# A minibinder for a Bacillota phosphotransferase family protein

A tryptophan on a β-strand marks one end of this binding site, next to a helix that displays two phenylalanines and a tyrosine. The target is a phosphotransferase enzyme family protein from Bacillota, and the binder is a helical miniprotein of 65 residues. All structures and binding effects here are model predictions, not experimental findings.

Target: MNEIKLGKKISEGKTVDVYESGDLAVKVFKPDAPKTVVFYEAFMDSKVEETGLNVPKIKEVELIDGKWAIATELIKGKTLAQIMQEEPENCDGYLDDMVELQLSIHAKKVTGISKLKDKLREEIESLDVIDHIKRYDLLTRLDSTPKHVKLCHGNFGPENIVVTDDNKVYIVDWIGASAGNASADVAKTYLKLALTSTETAEKYLNLFCKKTNTAKTYVQEWLPIMAASTLAKGVTSKEEKDLLFTWLDVVDYS

Starting binder: MSEEQFEKAMEIIYQEFKKSKDSYERDLAKNLPKEPPKIQEYFYRLIIKDYKANGDKEFFKAVSS

The two are predicted to dock like this:
Amino acid sequence: MNEIKLGKKISEGKTVDVYESGDLAVKVFKPDAPKTVVFYEAFMDSKVEETGLNVPKIKEVELIDGKWAIATELIKGKTLAQIMQEEPENCDGYLDDMVELQLSIHAKKVTGISKLKDKLREEIESLDVIDHIKRYDLLTRLDSTPKHVKLCHGNFGPENIVVTDDNKVYIVDWIGASAGNASADVAKTYLKLALTSTETAEKYLNLFCKKTNTAKTYVQEWLPIMAASTLAKGVTSKEEKDLLFTWLDVVDYS
Amino acid sequence: MSEEQFEKAMEIIYQEFKKSKDSYERDLAKNLPKEPPKIQEYFYRLIIKDYKANGDKEFFKAVSS
């Protein structure tokens, strides 16, 4: 096993710095990151590789200078978020591509990962910023939803799509993946898009519903549940918190 | 490490993860036991490496004996 030597830093974040190392991208976790995040991300990356989706292949999990690191295949390219910002005139075409990509995820089968409904129940049960009556209402709505076991990304959005110079498309950031309802996964994507543009989020939702012959209201019924899930994971922005409370069907009262 | 020692160590780890406040540890406890023994052993080595480095003496003693 060759020792990983860190090269150029290609990304800097709150919890992770990413370095090049030859043909590897090396995520180096900061010391205050929970080590279980590292192990769980590696587990989920390995499970998603089984699907044949274009994902950076995991190579090694290693302790580098006292910090946990995940080494993956280096994918050289731009995020779809960057491309859409540079080419706003092509936004509708990129949204269409995104919907098709998300549908390709939902078509995959993965065994041995947690079910979305179970993860959502745990998150809502622990959510103490809303009253117990609202929490009970959300749990009742969740329990009435059908049991589906499609692969859900859990954080699908343009920042998690990497397009290479030769137009290969890769999907990253699989730690939130689960087996569940495709419309719930789309509702999460809607919430992410709505942070920057409600118009873009509506276009995405309409495209998904048209392509799948899904009632728009069916996806919209997931929005309060997915907003609660997002709140439970923690938010730092007042704008995001306000948006999420709008979908929780509550008057803003933090 | 014998098969029996490994199974005992993994049982201790899974029971500790099941009661964790960390949802990632609880999910690992649910799903990792479904994997082939070789995959479970890979994660065992990562977990032990982390506990050696951190010096959690009580837990390390329980799972490495």

The binder's second helix lies against target T36, Y40 and F43 and reaches S114 and E122. Its third helix covers target F39 and the tryptophan, W68. Both chains start with an F43, so I specify which is meant. Each variant is built on the best design so far, the baseline, and compared with it.

## D22->N/K61->E

D22->N/K61->E scores about level with the baseline, which stays in place. Binder residue 22, in the loop before helix 2, hydrogen bonds to target T36 as either aspartate or asparagine, so that bond apparently needs no charge. Residue 61, in helix 4, has no lasting target contact in either form.

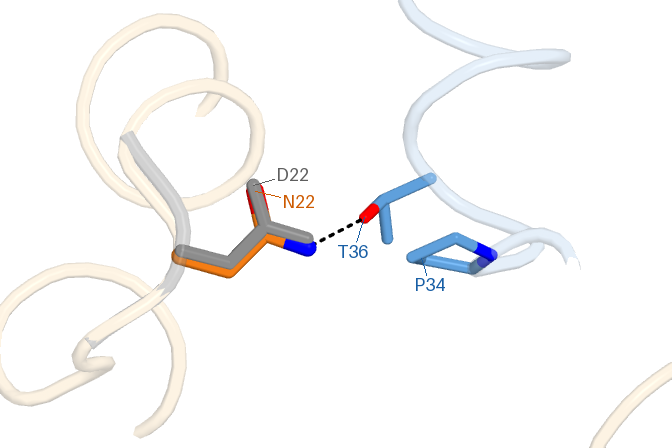
D22->N beside target P34 and T36, with the old side chain gray, the new one orange and target residues blue. Each close-up shows one of several predicted models, with close polar atoms joined by dashes; the description keeps to bonds found in a majority of the models.

## E35->D/K49->V

With E35->D/K49->V, the design scores far below the baseline and has no reliable predicted pose. Binder E35, in a loop, normally rests on target F43 and pairs with K47. Binder K49, in helix 3, lies along target L63 and W68 and pairs with E62. Both replacements are shorter and may fall short of these partners.

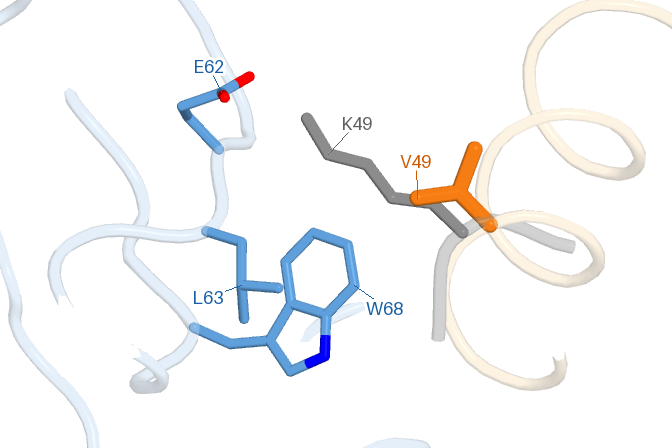
K49->V laid onto the earlier design's pose, near target E62, L63 and W68.

## I47->R/K49->Q

I47->R/K49->Q also scores far below the baseline, and the model cannot place it with confidence. Binder I47 sits against target F39, where arginine would bring a charge to a hydrophobic contact. Glutamine at 49 cannot form the salt bridge to target E62. Either change could be responsible.

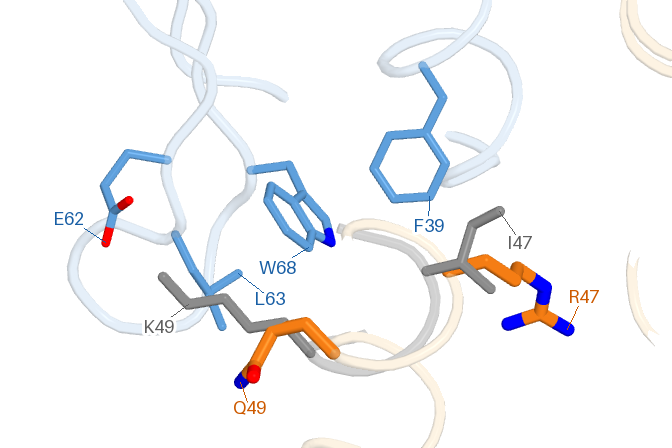
I47->R/K49->Q laid onto the earlier design's pose, near target F39, E62, L63 and W68.

## D22->N/K38->A

D22->N/K38->A scores far above the baseline and replaces it. Binder N22 keeps the hydrogen bond to target T36, while residue 38, in helix 3, makes no persistent target contact before or after.

The changes appear elsewhere. Binder F17 now touches target T36, E25 hydrogen bonds to that threonine, and E35 packs against target K47. Binder F43 leaves target F39, and binder D50 loses its salt bridge to K35. Since D22->N came with no gain earlier, it is tempting to credit the helix-friendly alanine, but neither mutation is tested alone and the contacts offer no clear explanation.

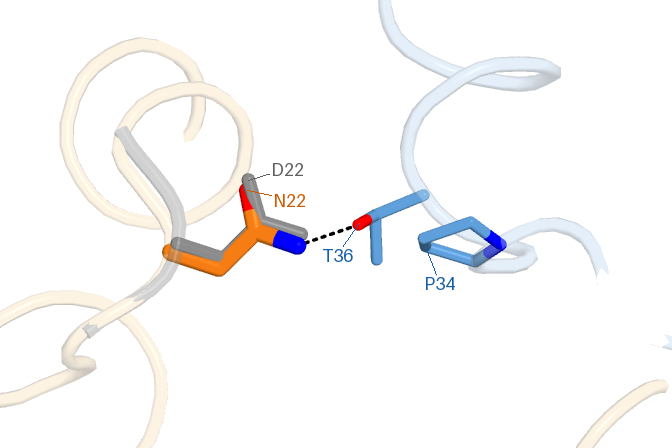
D22->N beside target P34 and T36.

## E25->L/K49->N/D50->T

The variant E25->L/K49->N/D50->T scores far below the new baseline, with no dependable pose. Leucine cannot make binder E25's hydrogen bond to target T36. In helix 3, K49 covers target L63 and W68, while D50 packs against K35, F39 and W68 and hydrogen bonds to the tryptophan. The replacements plausibly disturb both helices' contacts at once.

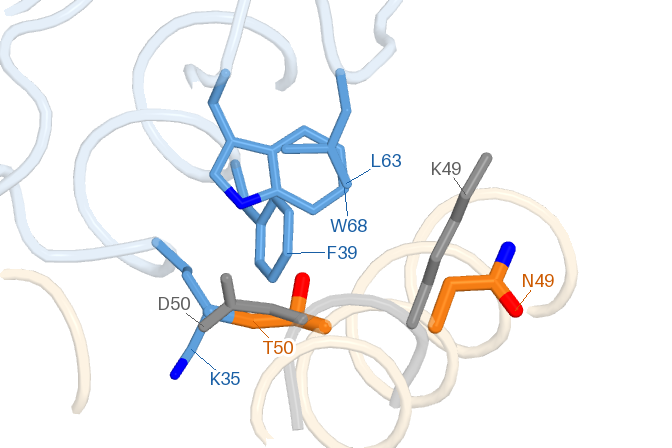
K49->N/D50->T near target K35, F39, L63 and W68.

## E25->D/L28->Y/I47->L

E25->D/L28->Y/I47->L scores far below the baseline. Binder D25 retains the contacts with target T36, and L47 still meets F39. At binder 28, in helix 2, tyrosine keeps leucine's contacts with target Y40 and F43, adds F39, and hydrogen bonds to the backbone of F39 and Y40. However, binder N22 loses its bond to T36. The larger ring may shift the helix, though the contacts do not account for so large a drop.

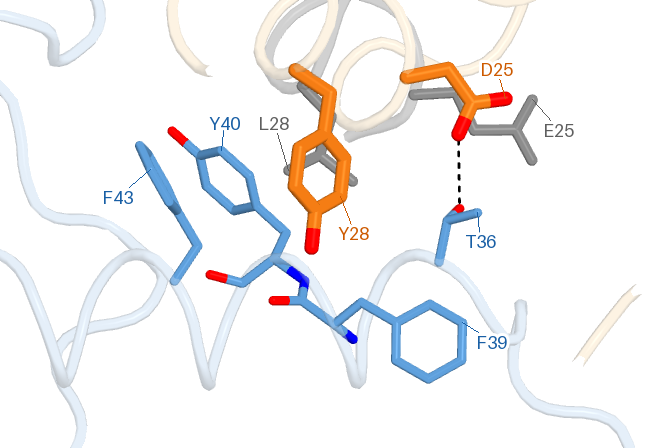
E25->D/L28->Y among target T36, F39, Y40 and F43.

## E25->Y/E35->K/D50->E

For E25->Y/E35->K/D50->E, the design scores far below the baseline and its placement is uncertain. Lysine at binder 35 would face target K47, turning an attraction into a repulsion, although it might favor nearby target E50. Tyrosine adds bulk beside target T36, and glutamate lengthens the side chain that bonds to W68. Their separate effects cannot be resolved.

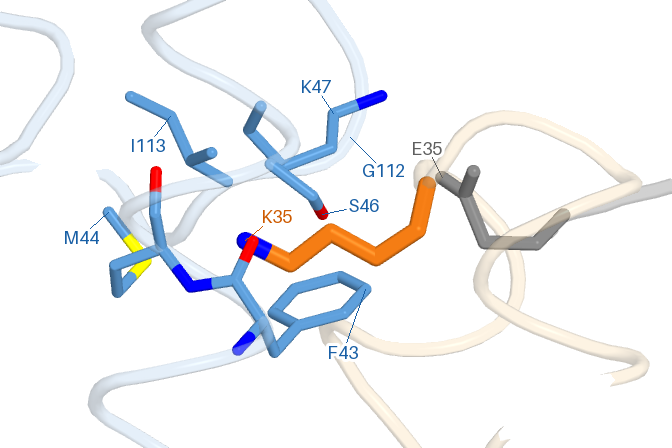
E35->K laid onto the earlier design's pose, near target F43, K47 and I113.

## Y42->H/K49->A/A53->V

Y42->H/K49->A/A53->V scores far below the baseline, again without a trustworthy pose. All three positions are in binder helix 3. Y42 only grazes target E60 and V61, and A53 only grazes L63. The obvious loss is K49's long chain across target L63 and W68, but the peripheral changes might also upset the helix's fit.

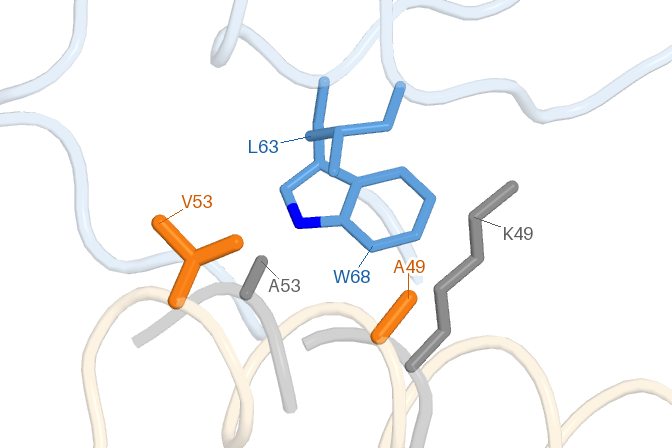
K49->A/A53->V laid onto the earlier design's pose, near target L63 and W68.

## D27->Y/N31->T/D50->V

The combination D27->Y/N31->T/D50->V scores far below the baseline and yields no convincing complex. In helix 2, binder D27 hydrogen bonds to target Y40 and S114. N31 also bonds to S114 while packing against target F43, G112 and I113. Tyrosine is a bulky substitute for a small carboxylate, threonine has less reach than asparagine, and valine at 50 cannot hydrogen bond to W68. Several polar contacts are probably lost together.

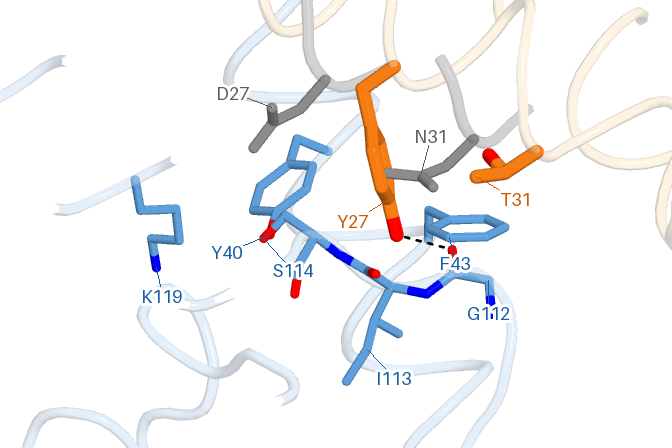
D27->Y/N31->T near target Y40, F43, G112, I113 and S114.

## F17->Q/E35->I/I47->V

F17->Q/E35->I/I47->V scores far below the baseline. Binder residue 17, in helix 1, lets go of target T36, and E25's hydrogen bond there disappears too. Isoleucine at 35 still touches target F43 but gives up the salt bridge and packing with K47. V47 keeps target F39, although binder D50 loses it. New contacts from binder K34 to target G112 and from D50 to K35 apparently do not compensate.

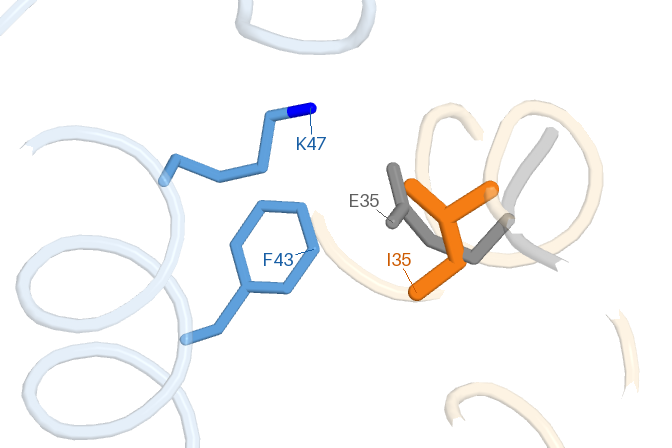
E35->I beside target F43 and K47.

## Y24->V/D27->S/D50->Q

With Y24->V/D27->S/D50->Q, the binder scores far below the baseline and cannot be positioned reliably. Binder Y24, early in helix 2, spans target V37, Y40 and I175, a surface that valine is probably too small to cover. Serine may not bridge target Y40 and S114 as D27 does, and glutamine alters both length and charge beside W68.

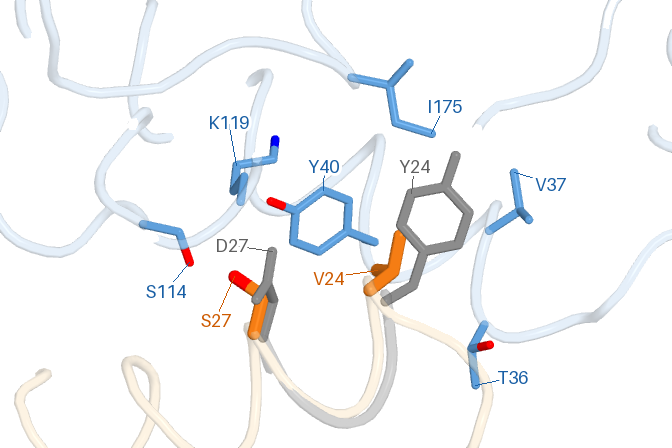
Y24->V/D27->S laid onto the earlier design's pose, near target V37, Y40, S114 and I175.

## L28->I/K30->V/K34->I

L28->I/K30->V/K34->I scores far below the baseline. Binder I28 keeps target Y40 but loses target F43, V30 gives up lysine's salt bridge to D118, and residue 34 still just brushes G112. Binder E25 loses its bond to T36, while D50 regains the pairing with target K35. All three new side chains are β-branched, so a less stable helix 2 may be part of the cost.

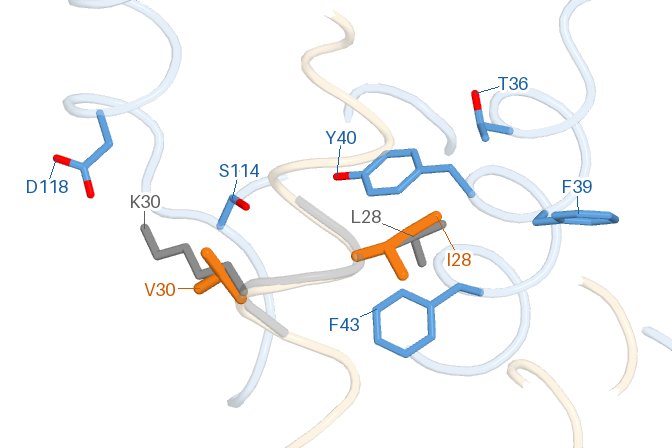
L28->I/K30->V near target Y40, F43 and D118.

## N22->H/S23->R/R26->N

The variant N22->H/S23->R/R26->N scores far below the baseline. Binder R23 reaches target E123 for a new salt bridge, where serine only skimmed E122, and Y24 picks up T36. Against that, H22 no longer bonds to T36 and N26 loses arginine's pairing with E122. Binder E25 and K30 also lose their polar links to target T36 and D118. The new ion pair seems a poor exchange for this network.

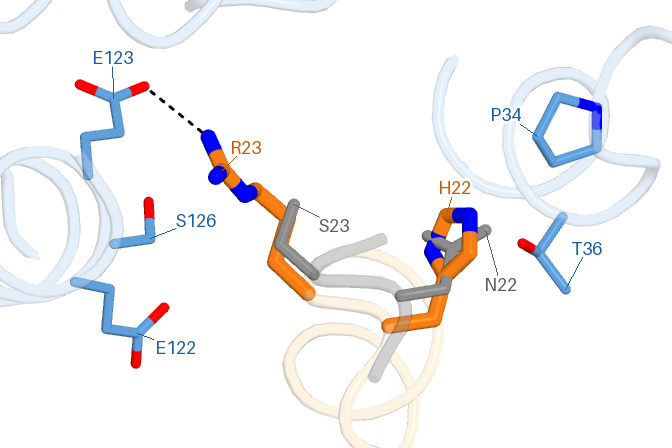
N22->H/S23->R near target T36, E122 and E123.

## K49->A/N54->D

K49->A/N54->D scores below the baseline, by less than the preceding variants. Binder A49 still touches target W68 but no longer reaches L63. Binder residue 54, previously at the fringe of target K35, now forms a salt bridge with it, as does D50. The lost packing may outweigh those exposed charge pairs. A pose survives with alanine at 49, so that mutation need not explain the earlier Y42->H/K49->A/A53->V result by itself.

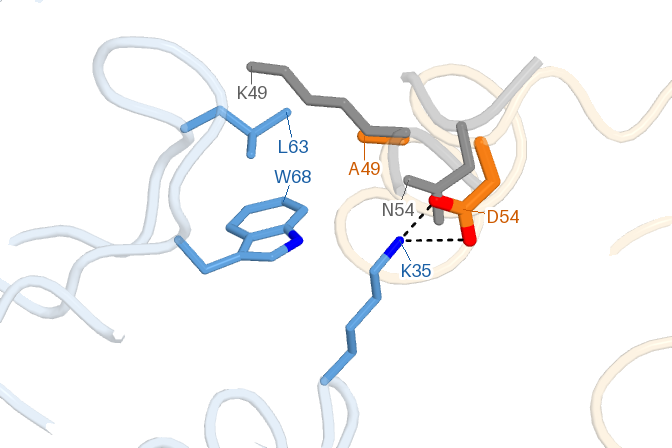
K49->A/N54->D near target K35, L63 and W68.

## Y24->R/N31->A/I47->L

Y24->R/N31->A/I47->L scores far below the baseline, and no pose is well supported. Arginine replaces the binder's aromatic ring against target V37, Y40 and I175 with a flexible, charged chain. Alanine removes most of residue 31's reach toward target F43 and I113. Leucine at 47 kept its F39 contact in an earlier variant, making the other two mutations likelier suspects.

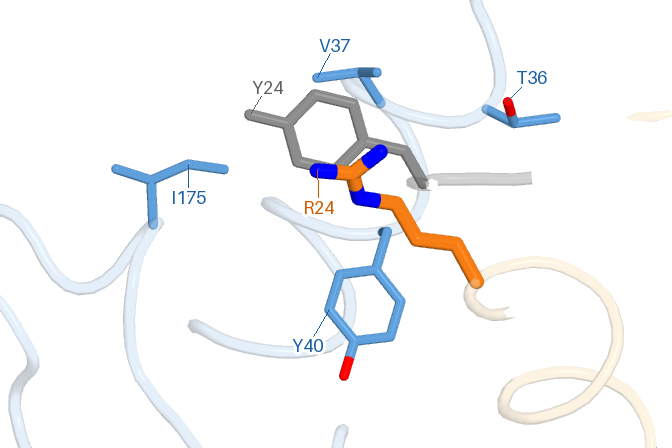
Y24->R near target T36, V37, Y40 and I175.

## S23->T/L28->K/K49->P

S23->T/L28->K/K49->P likewise scores far below the baseline, with its binding mode unresolved. Lysine at binder 28 would put a charge against target Y40 and F43. Proline at 49 is likely to distort helix 3 where it meets target L63 and W68. The threonine, at the margin near target E122, looks milder but is not tested separately.

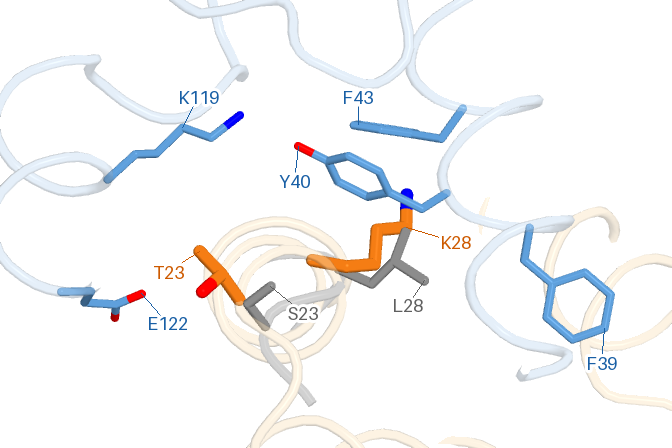
S23->T/L28->K laid onto the earlier design's pose, near target Y40, F43 and E122.

## K30->R/N31->L/F43->Y

K30->R/N31->L/F43->Y scores above the baseline and is carried forward. Binder residue 30 switches its salt bridge from target D118 to E122. L31 gives up asparagine's S114 hydrogen bond and G112 contact but keeps target F43 and I113, a hydrophobic pair that should suit leucine. Binder Y43 loses target A42, stays against target F43 and adds a hydrogen bond to that residue's backbone.

Elsewhere, binder L28 leaves target F43. E35 stops packing on K47 but keeps the salt bridge, and it no longer lies close to the like-charged target E50. Any of the three mutations could contribute to the gain.

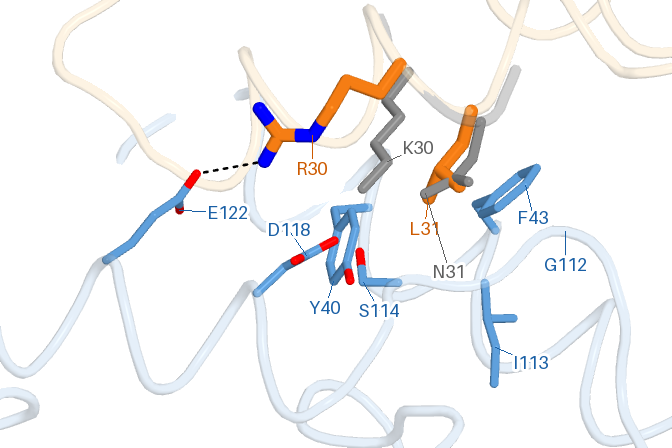
K30->R/N31->L near target F43, I113, S114, D118 and E122.

## The final design

The best design carries D22->N/K30->R/N31->L/K38->A/F43->Y. It scores far above the starting binder, and its interface is predicted with confidence.

Final binder: MSEEQFEKAMEIIYQEFKKSKNSYERDLARLLPKEPPAIQEYYYRLIIKDYKANGDKEFFKAVSS

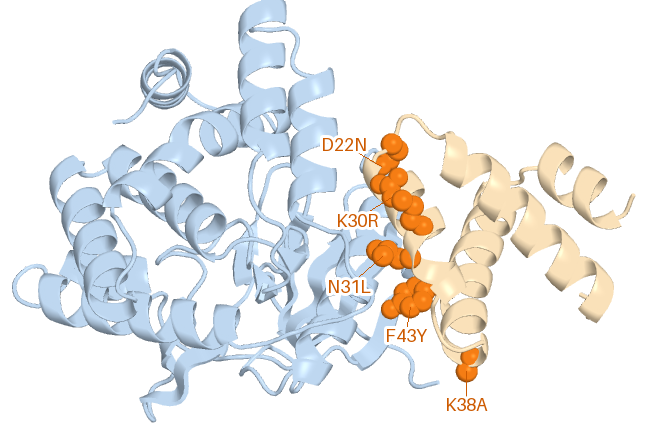
The final complex, with the target pale blue, the binder pale orange and side chains that differ from the start as orange spheres.

## What this target wants

The predictions favor hydrophobic cover over the target's aromatic helix. Binder Y24 supplies a broad ring against V37, Y40 and I175, L28 meets Y40, and L31, L32 and Y43 surround target F43. I47 covers F39, and L46 spans F39, V61 and W68. L32 and L46 are never varied, so their roles rest on contacts alone.

Around that core, the favored design uses well-placed polar groups. Binder N22 and E25 hydrogen bond to target T36, with F17 alongside, and D27 links Y40 and S114. R26 and R30 offer positive charges to E122, while E35 offers a negative one to K47. At target W68, the preferred pair is a short hydrogen-bond acceptor at binder 50 and a long lysine at 49, which also reaches E62.

Because mutations come in groups, the cautions are inferences. The predictions argue against charges at the hydrophobic positions 24, 28 and 47, shortening residue 49, removing the acid at 27 or 35, and crowding the helices with β-branched residues or proline. Extra salt bridges at the rim do not rescue variants that give up established contacts.